# Designing a minibinder for adenosylcobinamide kinase

How can one small protein satisfy a surface that is positive, negative and oily by turns? This site on bacterial adenosylcobinamide kinase mixes an arginine-bearing loop, acidic side chains and hydrophobic patches edged with asparagines.

Target sequence: MGKIVFVTGGRRSGKSAYAQNLAESLKNKPMLYIATCPVIDEETKTRIENHKRDREGAGWDTKEETVDIAGVIREAKGYKTILVECLTLWINNIMFEAGKNGEQVTELTVSKLAQDALAECRKSDSTVIFVSNEVGLGIIPDNRLARNFSDIAGRVNQIIAGEADQAVMMASGLPITLK

Starting binder: MSYAQFFALLFGGEFKEFLRNNPGLEPFAEVFDEDILQSDTEEAKKIREVIEEFAHKFRDDLLQ

Modelled complex:
Amino acid sequence: MGKIVFVTGGRRSGKSAYAQNLAESLKNKPMLYIATCPVIDEETKTRIENHKRDREGAGWDTKEETVDIAGVIREAKGYKTILVECLTLWINNIMFEAGKNGEQVTELTVSKLAQDALAECRKSDSTVIFVSNEVGLGIIPDNRLARNFSDIAGRVNQIIAGEADQAVMMASGLPITLK
Amino acid sequence: MSYAQFFALLFGGEFKEFLRNNPGLEPFAEVFDEDILQSDTEEAKKIREVIEEFAHKFRDDLLQ
């Protein structure tokens, strides 16, 4: 059974660099990067391809998946290291897709999806690293949708961190061990 | 609603700060909401125009 790692922090805290460096330091190949940022225009597409090329030079395969991270983890059991970037955009994507049908997303809905992803982690021998934003560190909810997002993100962070074997909060580029 | 417009609503506080920090855009922070995104006013058109820049910049901030 592999390890679950949770890395959180505010905007520009160094969380992505820390998580990627941690993953690469394990020297457990092959490595999979699950990118939750959707391709929405040509500028984003070019940036995604440049980042993907750079990661390939460091030994990463990339899977673009905006919603079904549990499914990707399930199909990626041949990978020794998996990095999920990031839970923040993942929650945004779930809410965006539901909104197309006029549907509301609840904490219970996203909590189940987070538990499904964790269940796939527990079935795997891979080390899975989740990156998220610490709610309240650079995210200011000013409307009902933003408050709902903040509540969901806070709950997801608790769920993933609760099941994690390691959890780190980045502050000013420095890791603070949470567990 | 586009992805970028949804993103700006979800992070509405941050988008309003983006508007306040850009010369000439400050008044739009006081009128920005979901309803204006669907309107045909000149204000709405200007807001939609800058949403893409915000989405790219703030997405980068979130990921770092």

All structures and binding effects here are computed predictions, not laboratory measurements. Each variant is built on and compared with the current lead, initially the starting binder. Substitutions always refer to the binder.

1. What happens with Y3A, L10K and F11M? Binder Y3 hydrogen-bonds to target N92 and N93, while L10 and F11 both rest against target F149. Predicted binding is far weaker, and no reliable pose emerges. Lost hydrogen bonds and a charge on an oily patch are plausible causes, but they cannot be separated.

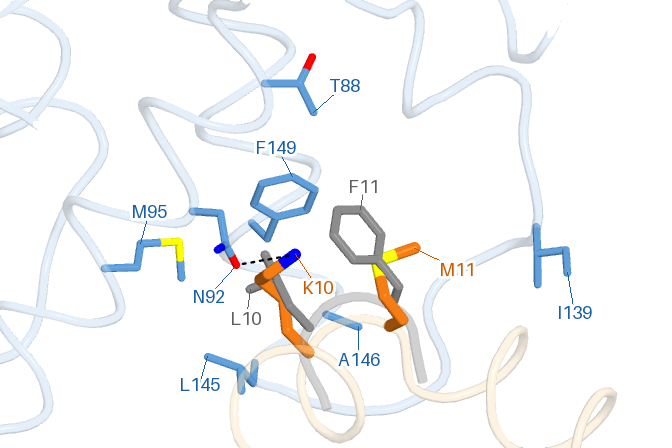
L10K and F11M near target M95, I139, L145 and F149, with old side chains gray, new ones orange and target residues blue. Here and below, any dashes link polar atoms that lie close in one sampled model; some don't hold up in repeat predictions, and the text doesn't count them.

2. How do G12N, K16H and L62T fare? Binder G12 grazes target D142 and N143, K16 forms a salt bridge with target D142, and L62 lies against target T88 and I139. The variant ranks far lower. Its placement is uncertain, so the contacts cannot show why.

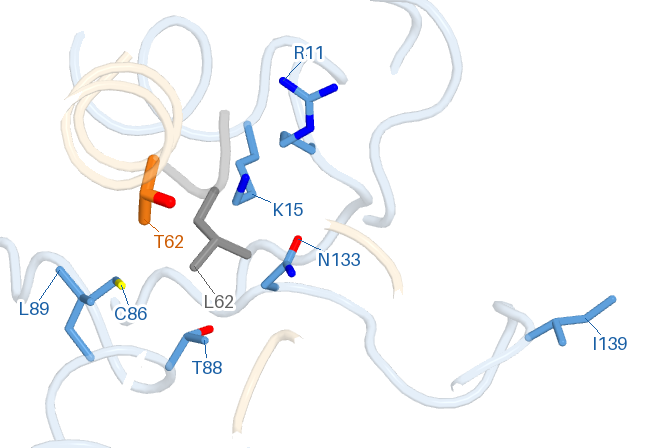
L62T among target K15, T88, N133 and I139.

3. What does G13D do, where the binder's glycine backbone hydrogen-bonds to target D142? It is predicted to diminish binding. The aspartate sits near D142, and binder E14 loses its hold on target I139 and I140. Repulsion between the acids probably unsettles this stretch.

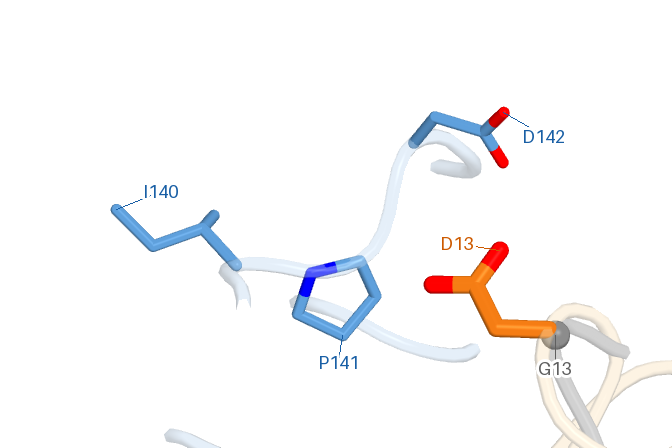
G13D beside target I140, P141 and D142.

4. What about K16Y, R59M and L62E? The old side chains meet target D142, C37 and L89, and T88 and I139, respectively. Predicted binding is much weaker, with no dependable pose. Losing a salt bridge or putting charge in the leucine's place could each contribute.

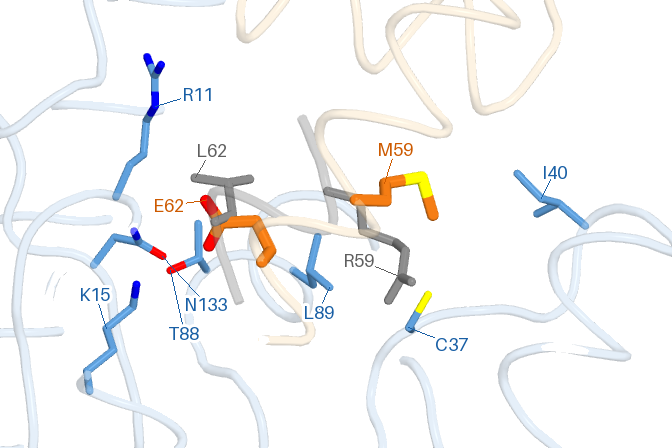
L62E and R59M laid onto the earlier design's pose, near target C37, T88, L89 and N133.

5. Binder L63 touches target C86 and L89, and its backbone bonds to target S16. Does L63Q matter? The ranking is about the same. Glutamine keeps only the L89 contact, but binder L62 gains one with target N133, perhaps compensating.

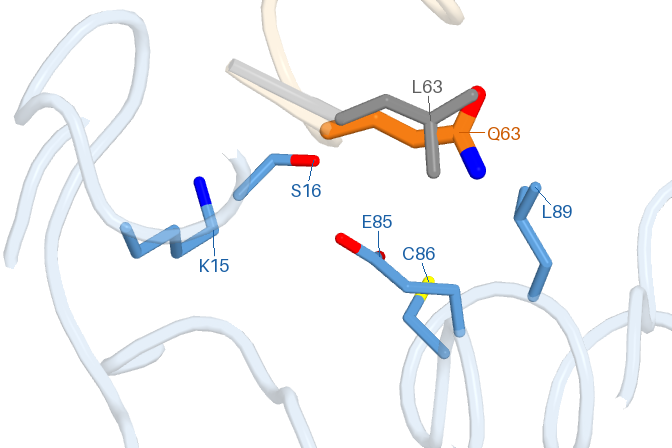
L63Q near target S16, C86 and L89.

6. Where do S2M, E52I and L62W take us? Binder S2 skims target F96, E52 faces the like-charged target D41, and L62 contacts target T88 and I139. The variant ranks far lower. Tryptophan lies against target R11 and G138 instead, while binder F58 and Q64 lose target R11 and R12, respectively. Its bulk may displace the binder's tail, though it is not tested alone.

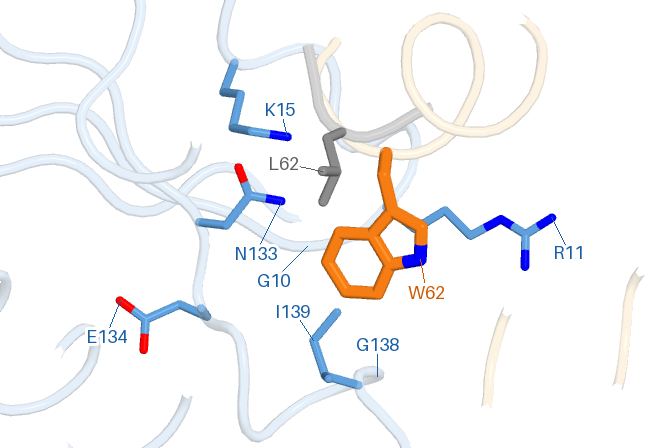
L62W near target R11, K15, G138 and I139.

7. What does K16R mean for the binder's salt bridge to target D142? Predicted binding is essentially unchanged. Arginine keeps the bridge, suggesting that either positive side chain serves. The starting binder remains the current lead.

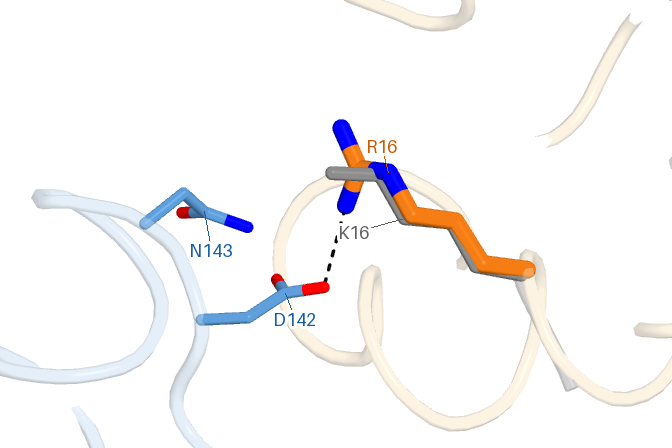
K16R beside target D142 and N143.

8. How do E52R, D61E and Q64S play out? Binder E52 lies near target D41, D61 forms salt bridges with target R11 and R12, and Q64 bonds to target R12, G14 and K15. Together they are predicted to boost binding, and all three enter the current lead. R52 pairs with target D41, E61 keeps both bridges and adds close contact with R11, and S64 retains the backbone bond to G14. Turning repulsion into attraction may help, as may glutamate's reach, but no substitution can take sole credit.

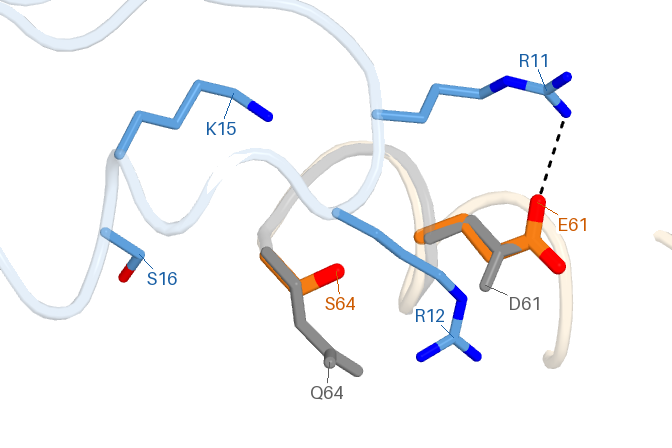
Q64S and D61E near target R11, R12 and K15.

9. Binder L10 nestles among target N92, M95, L145 and F149. What follows from shortening it with L10V? Predicted binding is stronger, and valine is carried forward. It touches only L145 and F149. A compact hydrophobic group may fit more comfortably, although the contacts alone do not explain the gain.

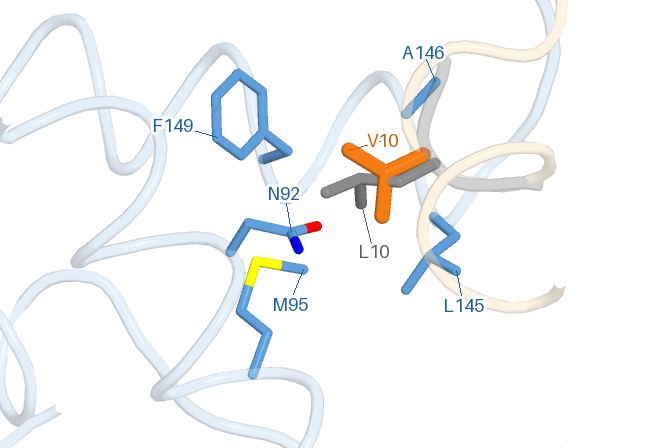
L10V among target N92, M95, L145 and F149.

10. What comes of R52I, L62Y and L63P? Binder R52 pairs with target D41, L62 touches target R11, T88 and N133, and L63 bonds through its backbone to target S16. The variant ranks lower. The salt bridge disappears, tyrosine shifts toward target C86 and L89, and backbone bonds to target K15 and S16 are lost. Proline's lack of an amide hydrogen may be part of the cost.

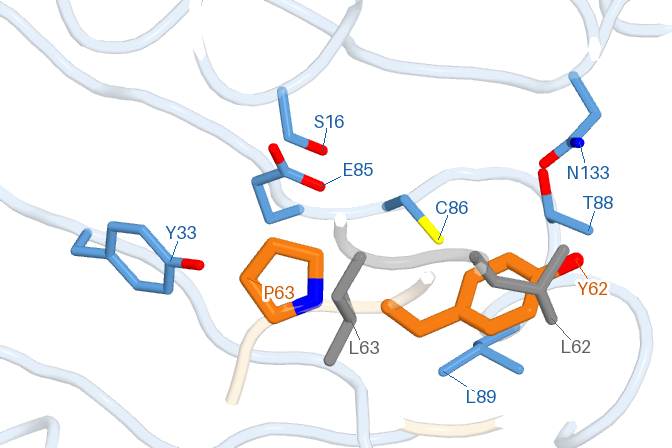
L62Y and L63P near target S16, C86, T88 and L89, with the old binder laid onto the new pose.

11. And L9K, F11L and R59G? Binder L9 bonds through its backbone to target N143, F11 spans target I139 and F149, and R59 touches target C37 and bonds to T44. These are predicted to diminish binding sharply. Lysine preserves the backbone bond, but leucine misses F149 and glycine makes no lasting contact. Glycine may also loosen the binder's last helix.

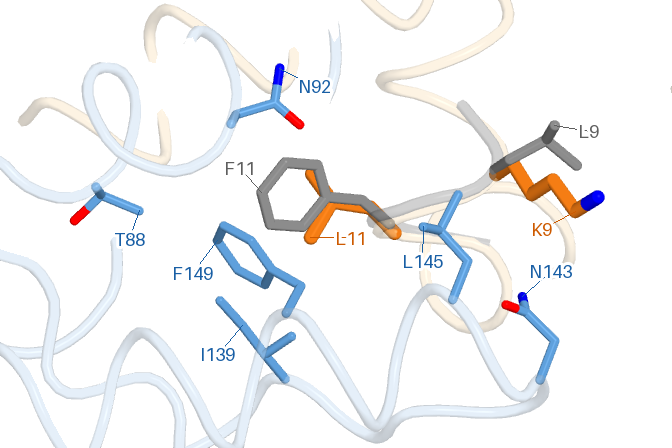
L9K and F11L near target I139, N143, L145 and F149.

12. How does the binder respond to F11S, L62Q and L63W? Its F11 meets target I139 and F149, while its two leucines cover a stretch including target C86, T88 and L89. It ranks far lower and cannot be placed reliably. Making two hydrophobic contacts polar is one possible reason.

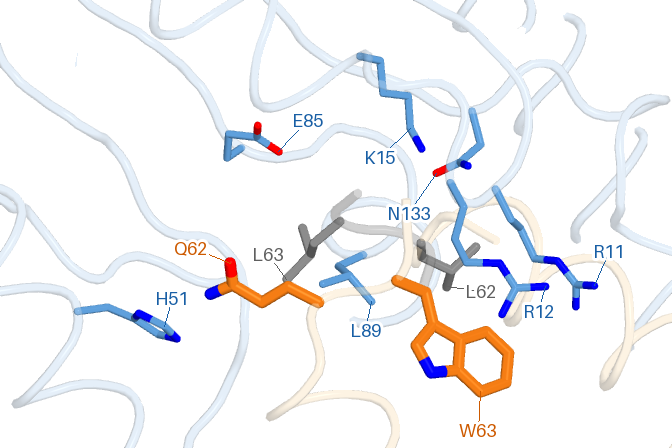
L62Q and L63W laid onto the earlier design's pose, near target R11, K15, E85 and L89.

13. Binder F6 leans on target N92, M95, F96 and L145. What should we expect of F6H? It is predicted to boost binding and joins the current lead. Histidine keeps the hydrophobic neighbours and hydrogen-bonds to both the side chain and backbone of N92. A polar ring probably suits this border between oily and polar surface.

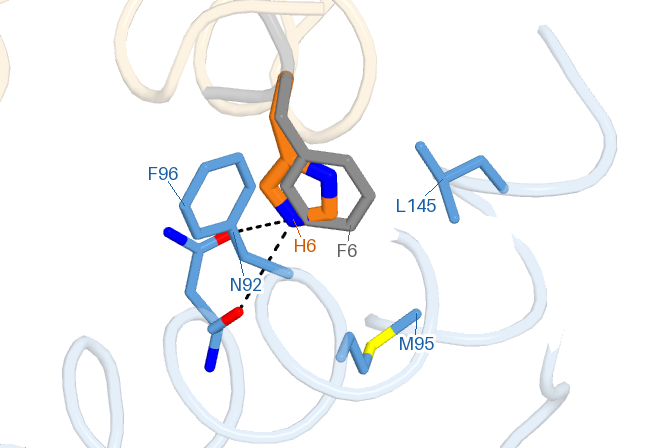
F6H among target N92, M95, F96 and L145.

14. What does L62D do alone, where leucine touches target R11, T88 and N133 and bonds through its backbone to target K15 and N133? Predicted binding is far weaker. Aspartate settles by target R11 and R12, abandoning T88 and both bonds. The arginines may draw it away from a spot better suited to leucine.

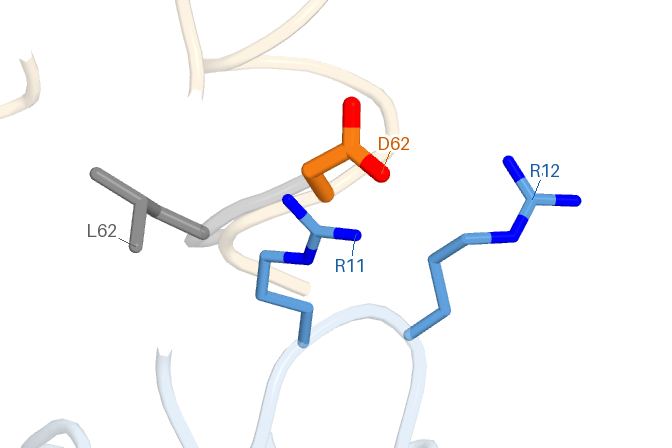
L62D beside target R11 and R12, with the old binder laid onto the new pose.

15. Does S2M make a difference, where the binder's serine brushes target F96? The ranking hardly moves, and the current lead stands. Methionine also only brushes F96, suggesting a peripheral position.

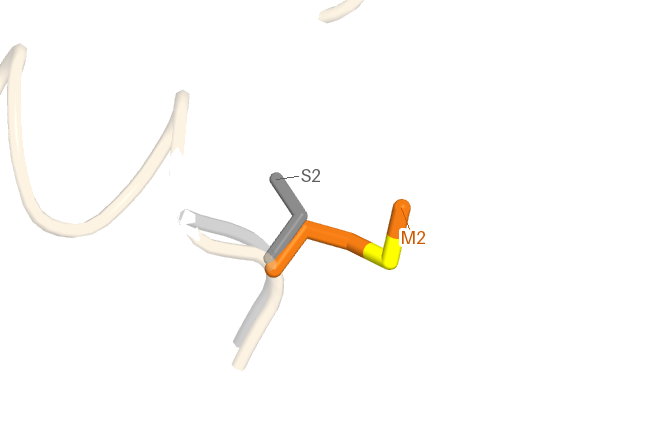
S2M, with no target residue close enough to draw.

16. What of G12S, H56N and F58M? Binder G12 grazes target D142 and N143, H56 bonds to target D41 and touches E43 and T44, and F58 rests on target R11. Predicted binding stays about level, so none is kept. Serine bonds to D142 and N143, asparagine bonds to D41 and T44, and methionine retains R11. Binder G13 loses its bond to D142, however, so gains and losses may cancel.

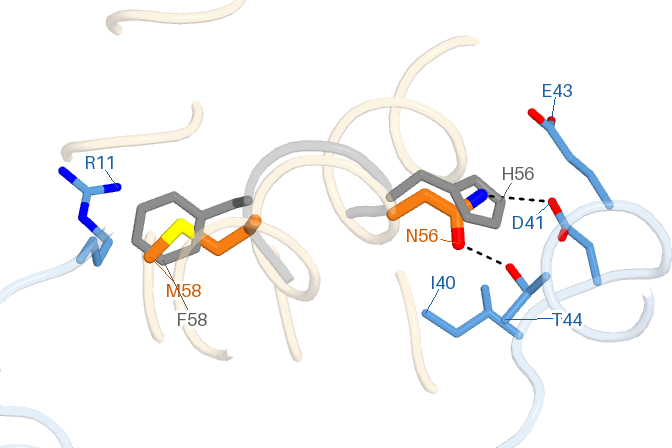
H56N and F58M near target R11, D41, E43 and T44.

The best design carries F6H, L10V, E52R, D61E and Q64S. It ranks far higher than the start, and its interface is predicted with confidence.

Final binder: MSYAQHFALVFGGEFKEFLRNNPGLEPFAEVFDEDILQSDTEEAKKIREVIREFAHKFRDELLS

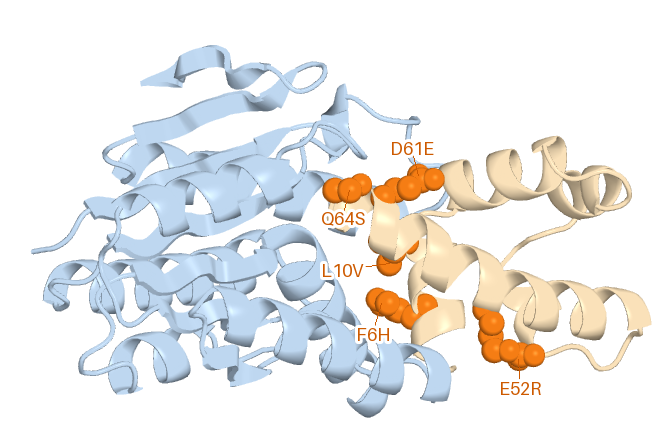
The final complex, with the target pale blue, the binder pale orange and side chains that differ from the start as orange spheres.

So what does this target want? Along the binder's first helix, the predictions favor rings that can hydrogen-bond, Y3 and H6, beside target N92 and F96. Next come hydrophobic side chains, compact V10 and aromatic F11, against target F149.

At the other end, they favor leucine at binder position 62, with the tail's backbone free to bond to target residues 12 to 16. Every variant replacing that leucine ranks lower, though only aspartate is tested alone. Position 63 accepts leucine or glutamine.

The predictions also favor complementary charges: lysine or arginine at binder 16 for target D142, and acids at binder 60 and 61 for target R47, R11 and R12. Binder R52 is less certain, since it arrives with other substitutions and its salt bridge is not among the final contacts. They argue against acids at binder 13 and 62 and, more tentatively, against bulky rings at 62 or stripping the side chains from 3, 11 and 59.